Q: The target is a DUF2203 family protein from Candidatus Marinimicrobia, possibly a single domain of it: MNFPVKDKLFSVEEANTLLPEIRTILDEFKDRKQMFFELKEEIIELTEIVDSEEYRSEELSKKERIMRATSKEIENLFEEIAELGCVVKDIDNGLVDFISIFKGRKVFLCWKQGEDKVSWYHDMQTGFTGRKKINDPVEFKNILV

The starting minibinder has 89 residues: MSLLLIYAEILMYPQGVDVIIPRYDFSEEEKEELRNFAKIALRTALMFLNDKEKEKFEELDKKRLEAVEEGDYDKMEELFEEMKKVLDR

Folding the sequences together gives this model.
């Protein structure tokens, strides 16, 4: 039976263990997003060239293939995050949530790129702006302290 | 301004490529390539949106289509500009 990776529960320590890899993936998102914008710009500039239809058509076809490959790489990065079991809430701001249990209820452990460790949590319904400071990390996860 | 929004604009208007680009004497093959670029660009831009932004985009698109059905093209254009702002976050 296949279970979605997104249903994985995290302790604070387990989430913190993943941060180095998550940082790397988020940096790769930034690089691929920049490549995608640059390629878009090249395509637009190419459509403004009036000369040589053969050159323009050949270059458009080549750039279309590169754009498809770049888009696929971006999709793969989303899949990598999903396989880690965390939830990317906002890729540009680097907001990542981890599903956990606190006092018998599901919550999100909340981390934003630039923060040293997972130090915040919020209810499933409140999101980033409603996050609260974690006072005792060992209280997070359903089964064990 | 993001050129990705120009491609999204092309995709969201039925005659997008034919309206914006007919002045450049493009072949039918080149027009098809540009339509393909627009599809990829919009799909990719939507992947960058968080859940709240996706919900906002979908709400705006629904209202835009309603405005088109009512023939309210001023409202349609206003909603389209809001949709472009969501993509250009």
């Amino acid at each position: 039976m296949n279970f979605p990776v997104k249903d994985k529960l995290f302790s604070v320590e387990e989430a913190n263990t993943l941060l180095p890899e998550i940082r790397t993936i988020l940096d790769e998102f930034k690089d691929r997003k920049q490549m995608f914008f640059e390629l878009k710009e090249e395509i637009i500039e190419l459509t403004e060239i009036v000369d040589s239809e053969e050159y323009r058509s050949e270059e458009l076809s080549k750039k279309e293939r590169i754009m498809r490959a770049t888009s696929k790489e971006i999709e793969n990065l989303f899949e990598e995050i999903a396989e880690l079991g965390c939830v990317v809430k906002d890729i540009d701001n680097g907001l990542v949530d981890f599903i956990s249990i606190f006092k018998g209820r599901k919550v999100f452990l909340c981390w934003k790129q630039g923060e040293d460790k997972v130090s915040w949590y919020h209810d499933m319904q409140t999101g980033f702006t409603g996050r609260k400071k974690i006072n005792d990390p060992v209280e997070f996860k359903n089964i064990l302290v | 301004m993001s050129l990705l929004l120009i491609y999204a604009e092309i995709l969201m208007y039925p005659q997008g490529v034919d309206v914006i680009i007919p002045r450049y004497d493009f072949s039918e093959e080149e027009k098809e390539e540009l339509r393909n670029f627009a599809k990829i660009a919009l799909r990719t831009a939507l992947m960058f949106l968080n859940d709240k932004e996706k919900e906002k985009f979908e709400e705006l698109d629904k209202k835009r289509l309603e405005a088109v059905e009512e023939g309210d093209y001023d409202k349609m254009e206003e909603l389209f500009e809001e949709m472009k702002k969501v993509l250009d976050r």

Where is the site?

A: It lies mostly on the target's helices, from F29 to F78, together with target K89 to D92, and mixes hydrophobic and charged side chains. The starting binder has no reliable pose. All structures and binding effects here, however plausible, are computed rather than measured.

Q: Should the D25Y variant bind worse than the starting design, our running best?

A: Yes, it is predicted to be worse. A binder loop trades an acid for an aromatic ring, but neither version docks convincingly, so contacts offer no explanation.

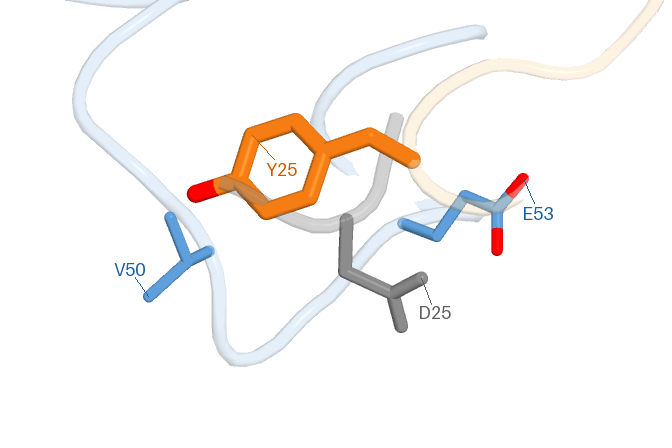
D25Y near target V50 and E53, with the old side chain gray, the new one orange and target residues blue. Each close-up shows one of several predicted models, with close polar atoms joined by dashes; some don't hold up in repeat predictions, and the text doesn't count them.

Q: Does S2M+L3I+F37Y help or hurt?

A: Neither, by prediction. Binder M2 grazes target I44 and E48, and I3 rests on target K40 and I44. In binder helix 3, Y37 lies against target I43, E64 and M67. These contacts bring no clear gain, and the starting design stays.

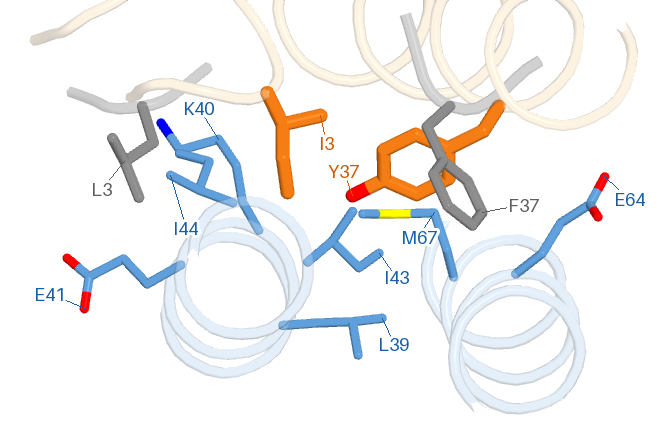
F37Y and L3I with target K40, I43, I44, E64 and M67.

Q: What is the expected outcome of T44A?

A: Probably diminished binding. Binder helix 3 loses a hydroxyl and a methyl group, though with no dependable pose before or after, the cause is uncertain.

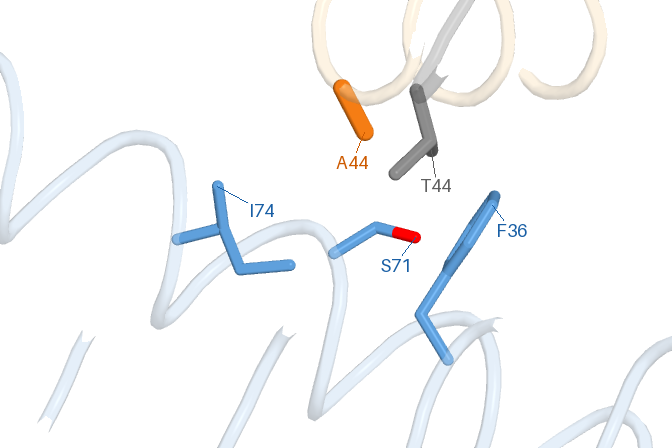
T44A with target F36, S71 and I74.

Q: Tell me what I6F+L34F+T44K does to affinity.

A: It lowers the predicted affinity. Binder helices 1 and 3 each gain a ring, and a long, charged side chain replaces the threonine. The pose remains unsettled, and no one substitution can be blamed.

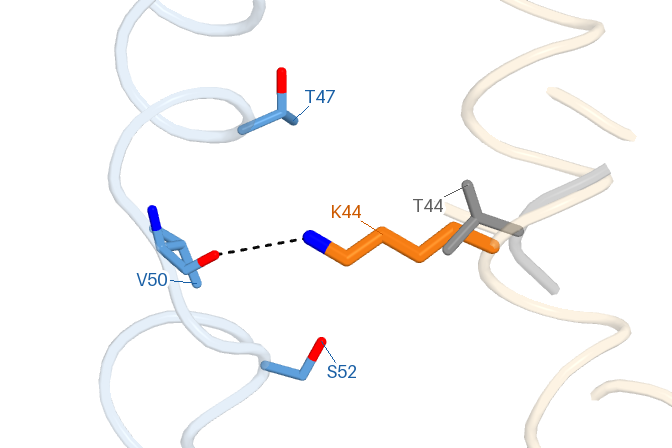
T44K with target T47, V50 and S52.

Q: Does F48Y bind more tightly than the running best?

A: No, less tightly in the prediction. It adds a hydroxyl to a ring on binder helix 3, but again there are no trustworthy contacts to interpret.

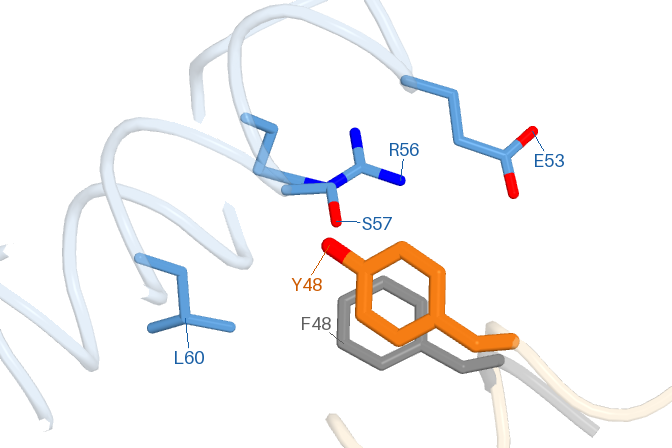
F48Y with target E53, R56, S57 and L60.

Q: Does E33L+F48D improve binding?

A: No, predicted binding is on a par. Binder L33 leans on target L60 and S61. Binder D48 forms a salt bridge with target K33 but also sits near target D92, so attraction and repulsion may offset each other. The pair is not kept.

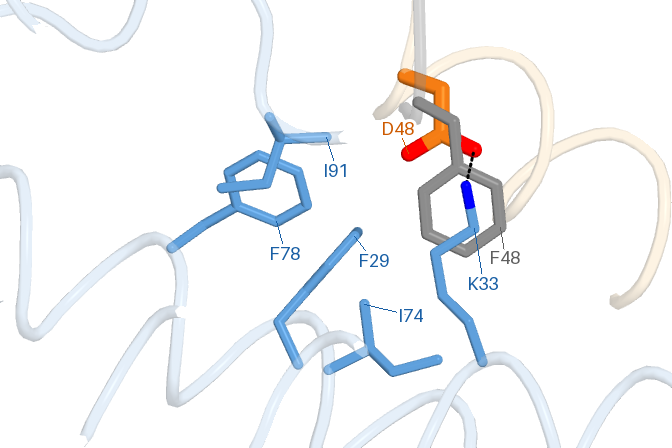
F48D with target F29, K33, I74, F78 and I91.

Q: Should L3A+E30D bind worse than the running best?

A: No, it should be about the same. Binder A3 finds no lasting partner, while D30, a shorter acid on helix 3, touches and hydrogen-bonds to target S57. The starting design remains the running best.

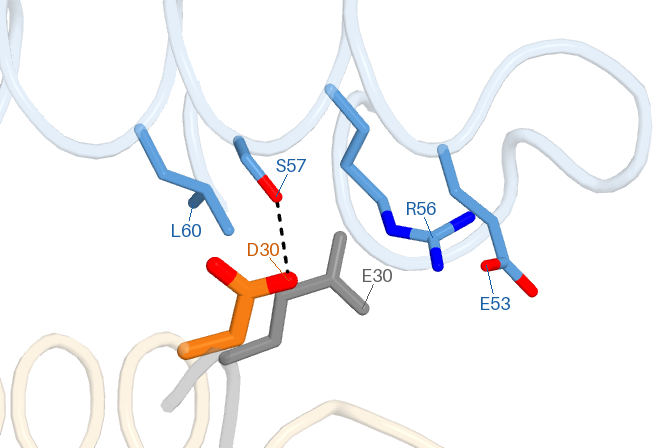
E30D with target E53, R56, S57 and L60.

Q: Does M12K+I40M+M47I help or hurt?

A: It helps greatly in the prediction, and all three carry forward. A binder that had no settled pose now has one. K12, on binder helix 1, lies against target I44. On helix 3, M40 meets target F36 and S71, and I47 meets target I74. Flexible methionine and branched isoleucine plausibly suit this largely hydrophobic surface, and lysine's long stem can pack too, but their shares cannot be separated.

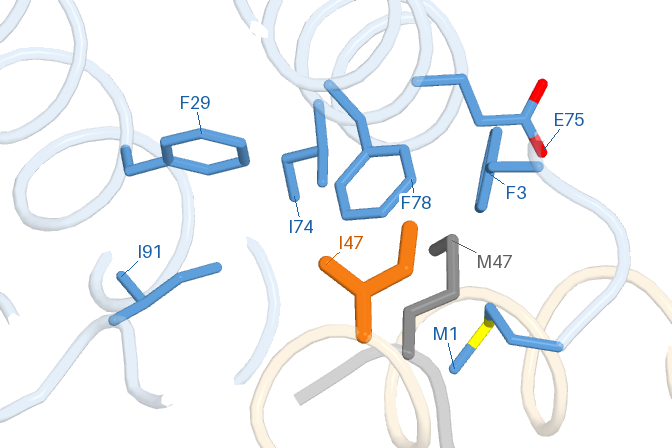
M47I with target F29, I74, E75, F78 and I91.

Q: What is the expected outcome of F37Q+K54L?

A: Probably much weaker binding, with the pose no longer reliable. Binder F37 had covered target E64, M67 and R68, whereas K54, on helix 4, had no regular partner. Exchanging the ring for a polar amide is the likelier cause, though this step does not isolate it.

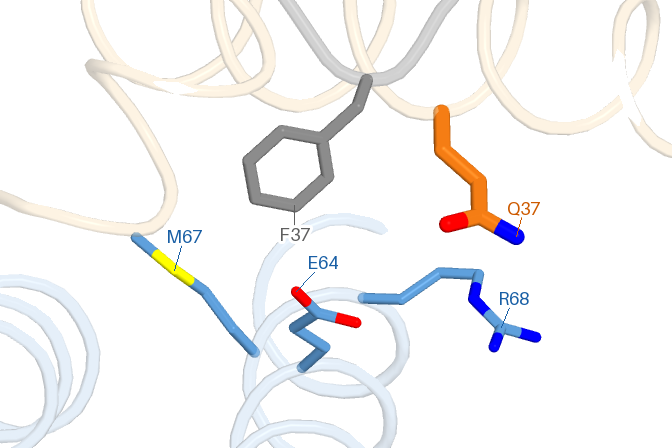
F37Q with target E64, M67 and R68.

Q: Tell me what F48I+D51E+K54E does to affinity.

A: It lowers predicted affinity sharply. Binder F48 had nestled among target F29, K33, F37, I74 and I91, while I48 reaches only K33 and F37. Binder E51 preserves the salt bridge to target K89 and adds a backbone hydrogen bond, and E54 bonds to the backbone of target M1. However, binder N50 loses its hydrogen bond to target D90, and M40 leaves target F36. The new polar contacts apparently cannot make up for these losses.

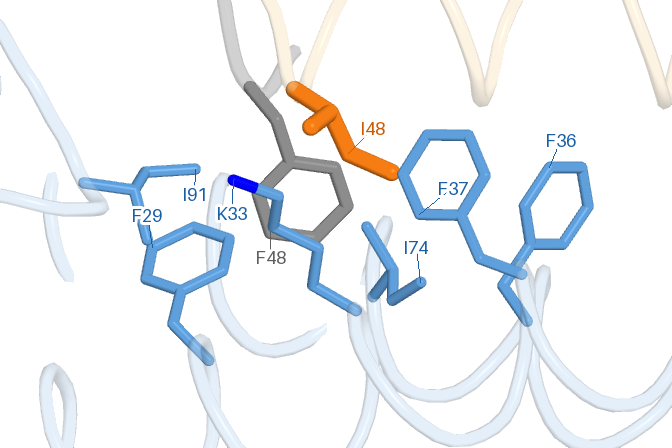
F48I with target F29, K33, F36, F37, I74 and I91.

Q: Does E33M+K54R bind more tightly than the running best?

A: No, it is predicted to bind far less tightly, and the pose becomes uncertain. Binder E33 had only brushed target R68, and K54 had no consistent contact. Losing an acid near that arginine might matter, but such thin contacts do not explain so large a drop.

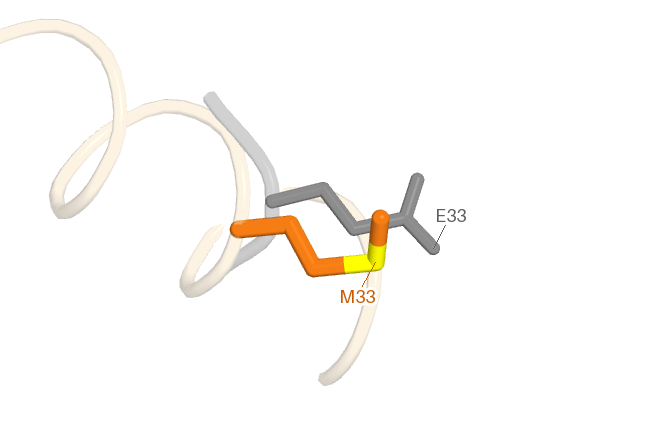
E33M, with no target residue near enough to draw.

Q: Does L11I improve binding?

A: No, predicted binding declines. L11, on binder helix 1, had rested against target K40, I43 and M67, with a backbone hydrogen bond to K40. I11 holds none of these, although binder M40 picks up target R68. The two side chains are equal in size, so shape probably matters: isoleucine branches closer to the backbone and is less comfortable in a helix.

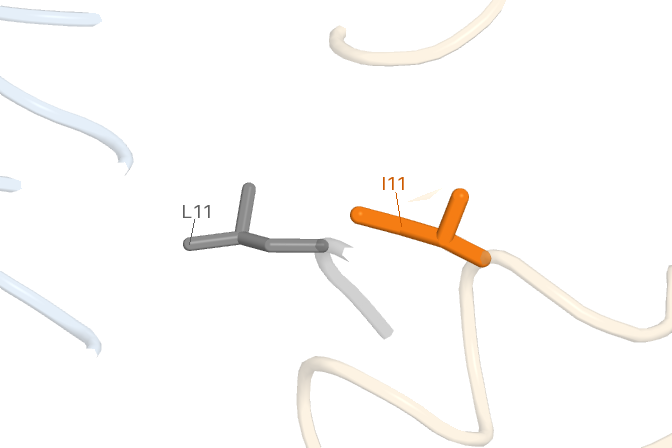
L11I, with no target residue near enough to draw.

Q: Should L4F+T44S bind worse than the running best?

A: Yes, it should be worse. Binder L4 had touched target L46, T47 and R56, while F4 meets target L60 instead. Binder S44 retains threonine's contact with target F36 and its hydrogen bond to target S71. New contacts, including a salt bridge from binder K12 to target E48, do not rescue it. Either the bulkier ring or the missing methyl could be responsible.

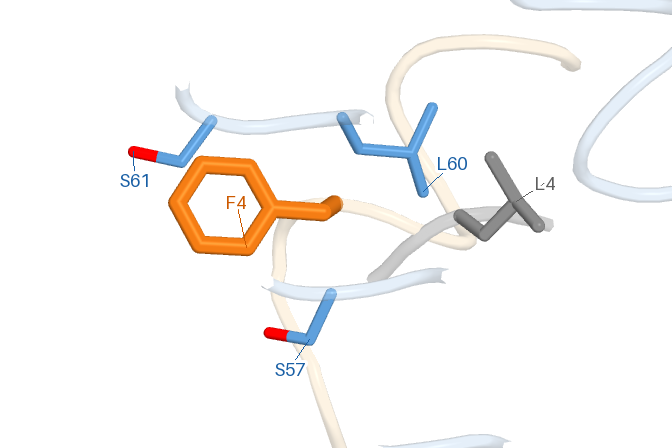
L4F with target S57, L60 and S61.

Q: Does F48W help or hurt?

A: It hurts, according to the prediction. Binder W48 still touches target F29, K33 and F37 but loses I74 and I91, and the salt bridge from binder D88 to target K40 disappears. The double ring seems too large to settle as phenylalanine does.

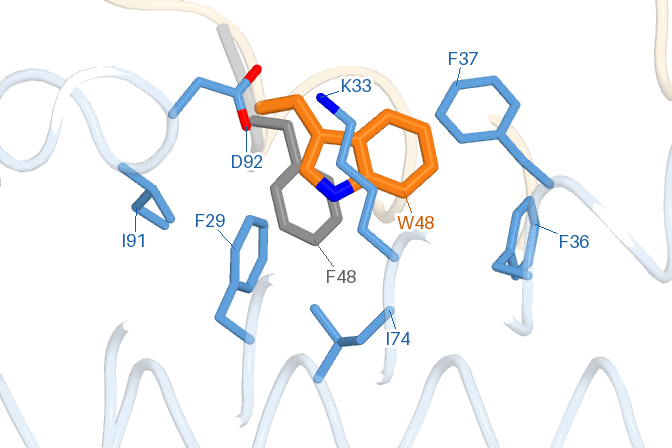
F48W with target F29, K33, F36, F37, I74, I91 and D92.

Q: What is the expected outcome of A8G?

A: Probably improved binding, so it joins the running best. Binder A8 had pressed on target I44, whereas G8 only skims target I43, I44 and T47. Binder L4 moves from target L46 and T47 to S57 and L60, and binder L5 from target T47 to E53. Glycine usually destabilizes a helix, but removing the methyl here may let helix 1 sit more favorably.

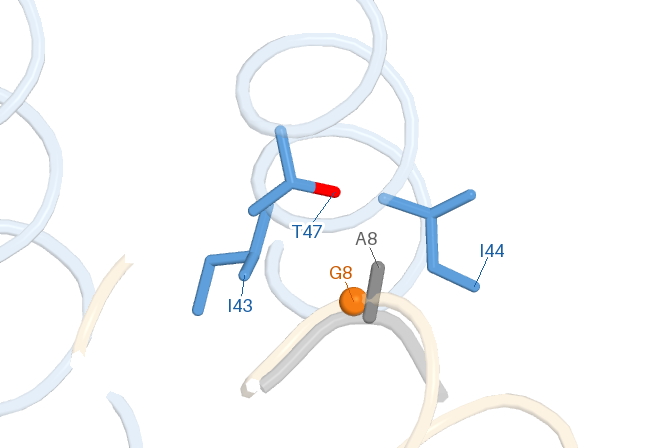
A8G with target I43, I44 and T47.

Q: Tell me what L4F+L5V does to affinity.

A: It leaves predicted affinity about unchanged. Binder L4 had spanned target S57, L60 and S61, while F4 keeps only L60. Binder V5 gives up target E53 and just reaches T47. This end of helix 1 seems fairly tolerant, but with no gain, the leucines stay.

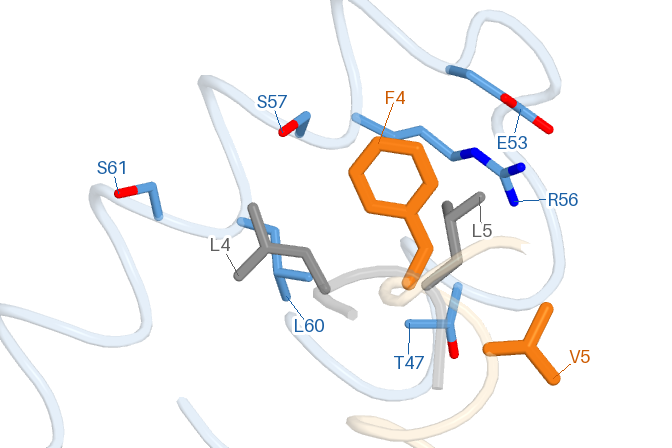
L4F and L5V with target T47, E53, R56, S57, L60 and S61.

Q: Does A45M+E82K bind more tightly than the running best?

A: Yes, it is predicted to, and both are kept. On binder helix 3, A45 had hardly reached target F37, whereas M45 lies across target F36, F37 and K40, while binder M40 releases F36. Position 82, on binder helix 5, has no stable target contact either way. Methionine filling space beside the aromatic rings is the likelier reason, though the charge reversal could contribute.

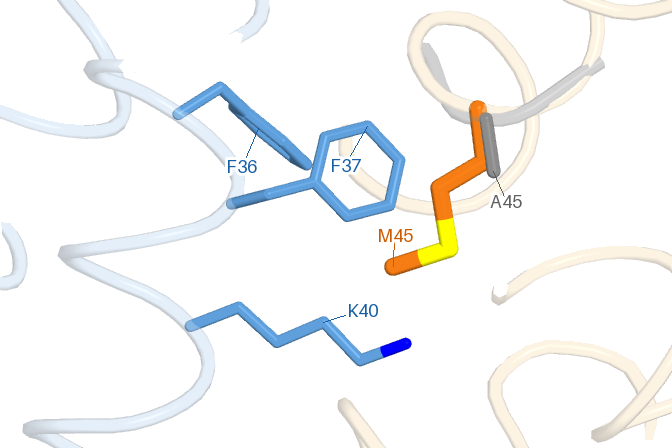
A45M with target F36, F37 and K40.

Q: Does K12L+E33A improve binding?

A: No, predicted binding declines steeply. Binder K12 had lain on target I44 and paired with target E48, while L12 has no lasting contact. Binder E33 had paired with target R68, despite the like charge of target E64 nearby, and A33 merely grazes E64. The pose shifts: binder D25 and F26 find target R56 and T47, but binder L4, Y7 and L11 lose target L60, E64 and K40, respectively. The two salt bridges may help hold the binder in register, though their effects are not separated.

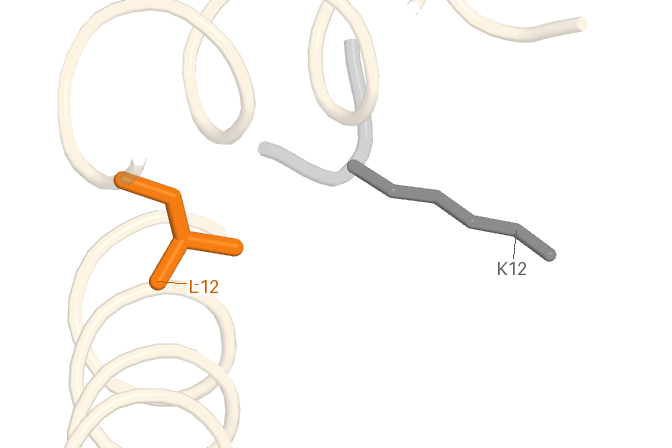
K12L, with no target residue near enough to draw.

Q: Which design is best overall?

A: The one carrying A8G+M12K+I40M+A45M+M47I+E82K. It has a confidently modelled interface and is predicted to bind far better than the start.

Its sequence is: MSLLLIYGEILKYPQGVDVIIPRYDFSEEEKEELRNFAKMALRTMLIFLNDKEKEKFEELDKKRLEAVEEGDYDKMEELFEKMKKVLDR

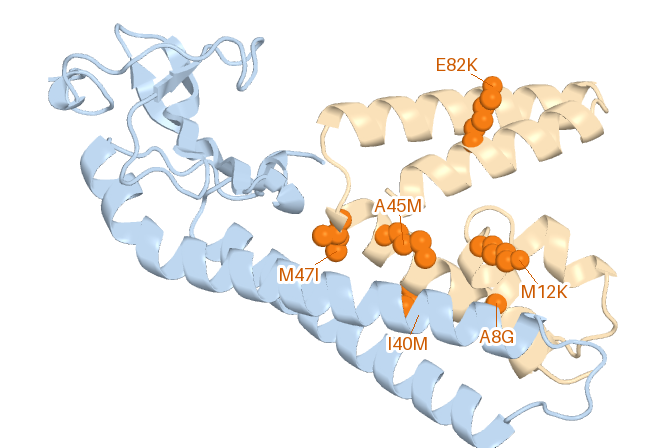
The final complex, with the target pale blue, the binder pale orange and side chains that differ from the start as orange spheres.

Q: What does this target want from a binder?

A: The predictions favor well-fitted hydrophobic side chains on binder helices 1 and 3. Helix 3 places F48 among target F29, K33, I74 and I91, I47 on target I74, and M45 across target F36, F37 and K40. Binder F37 and M40 share target M67, and binder T44 packs while hydrogen-bonding to target S71. Helix 1 favors L11 against target K40, I43, I44 and M67, with glycine at position 8, L4 on target L60 and Y7 on target E64.

Around that core, the predictions favor complementary charges: binder K12 with target E48, binder E33 with target R68, binder R43 with target E75, binder D51 with target K89, binder D88 with target K40, and binder R89 with target D92. Binder N50 adds a hydrogen bond to target D90.

They disfavor tyrosine or tryptophan at binder position 48, isoleucine at 11, alanine at 44 and tyrosine at 25. With less certainty, since these came in combinations, they also argue against isoleucine at 48, glutamine at 37 and removing the charges at 12 and 33.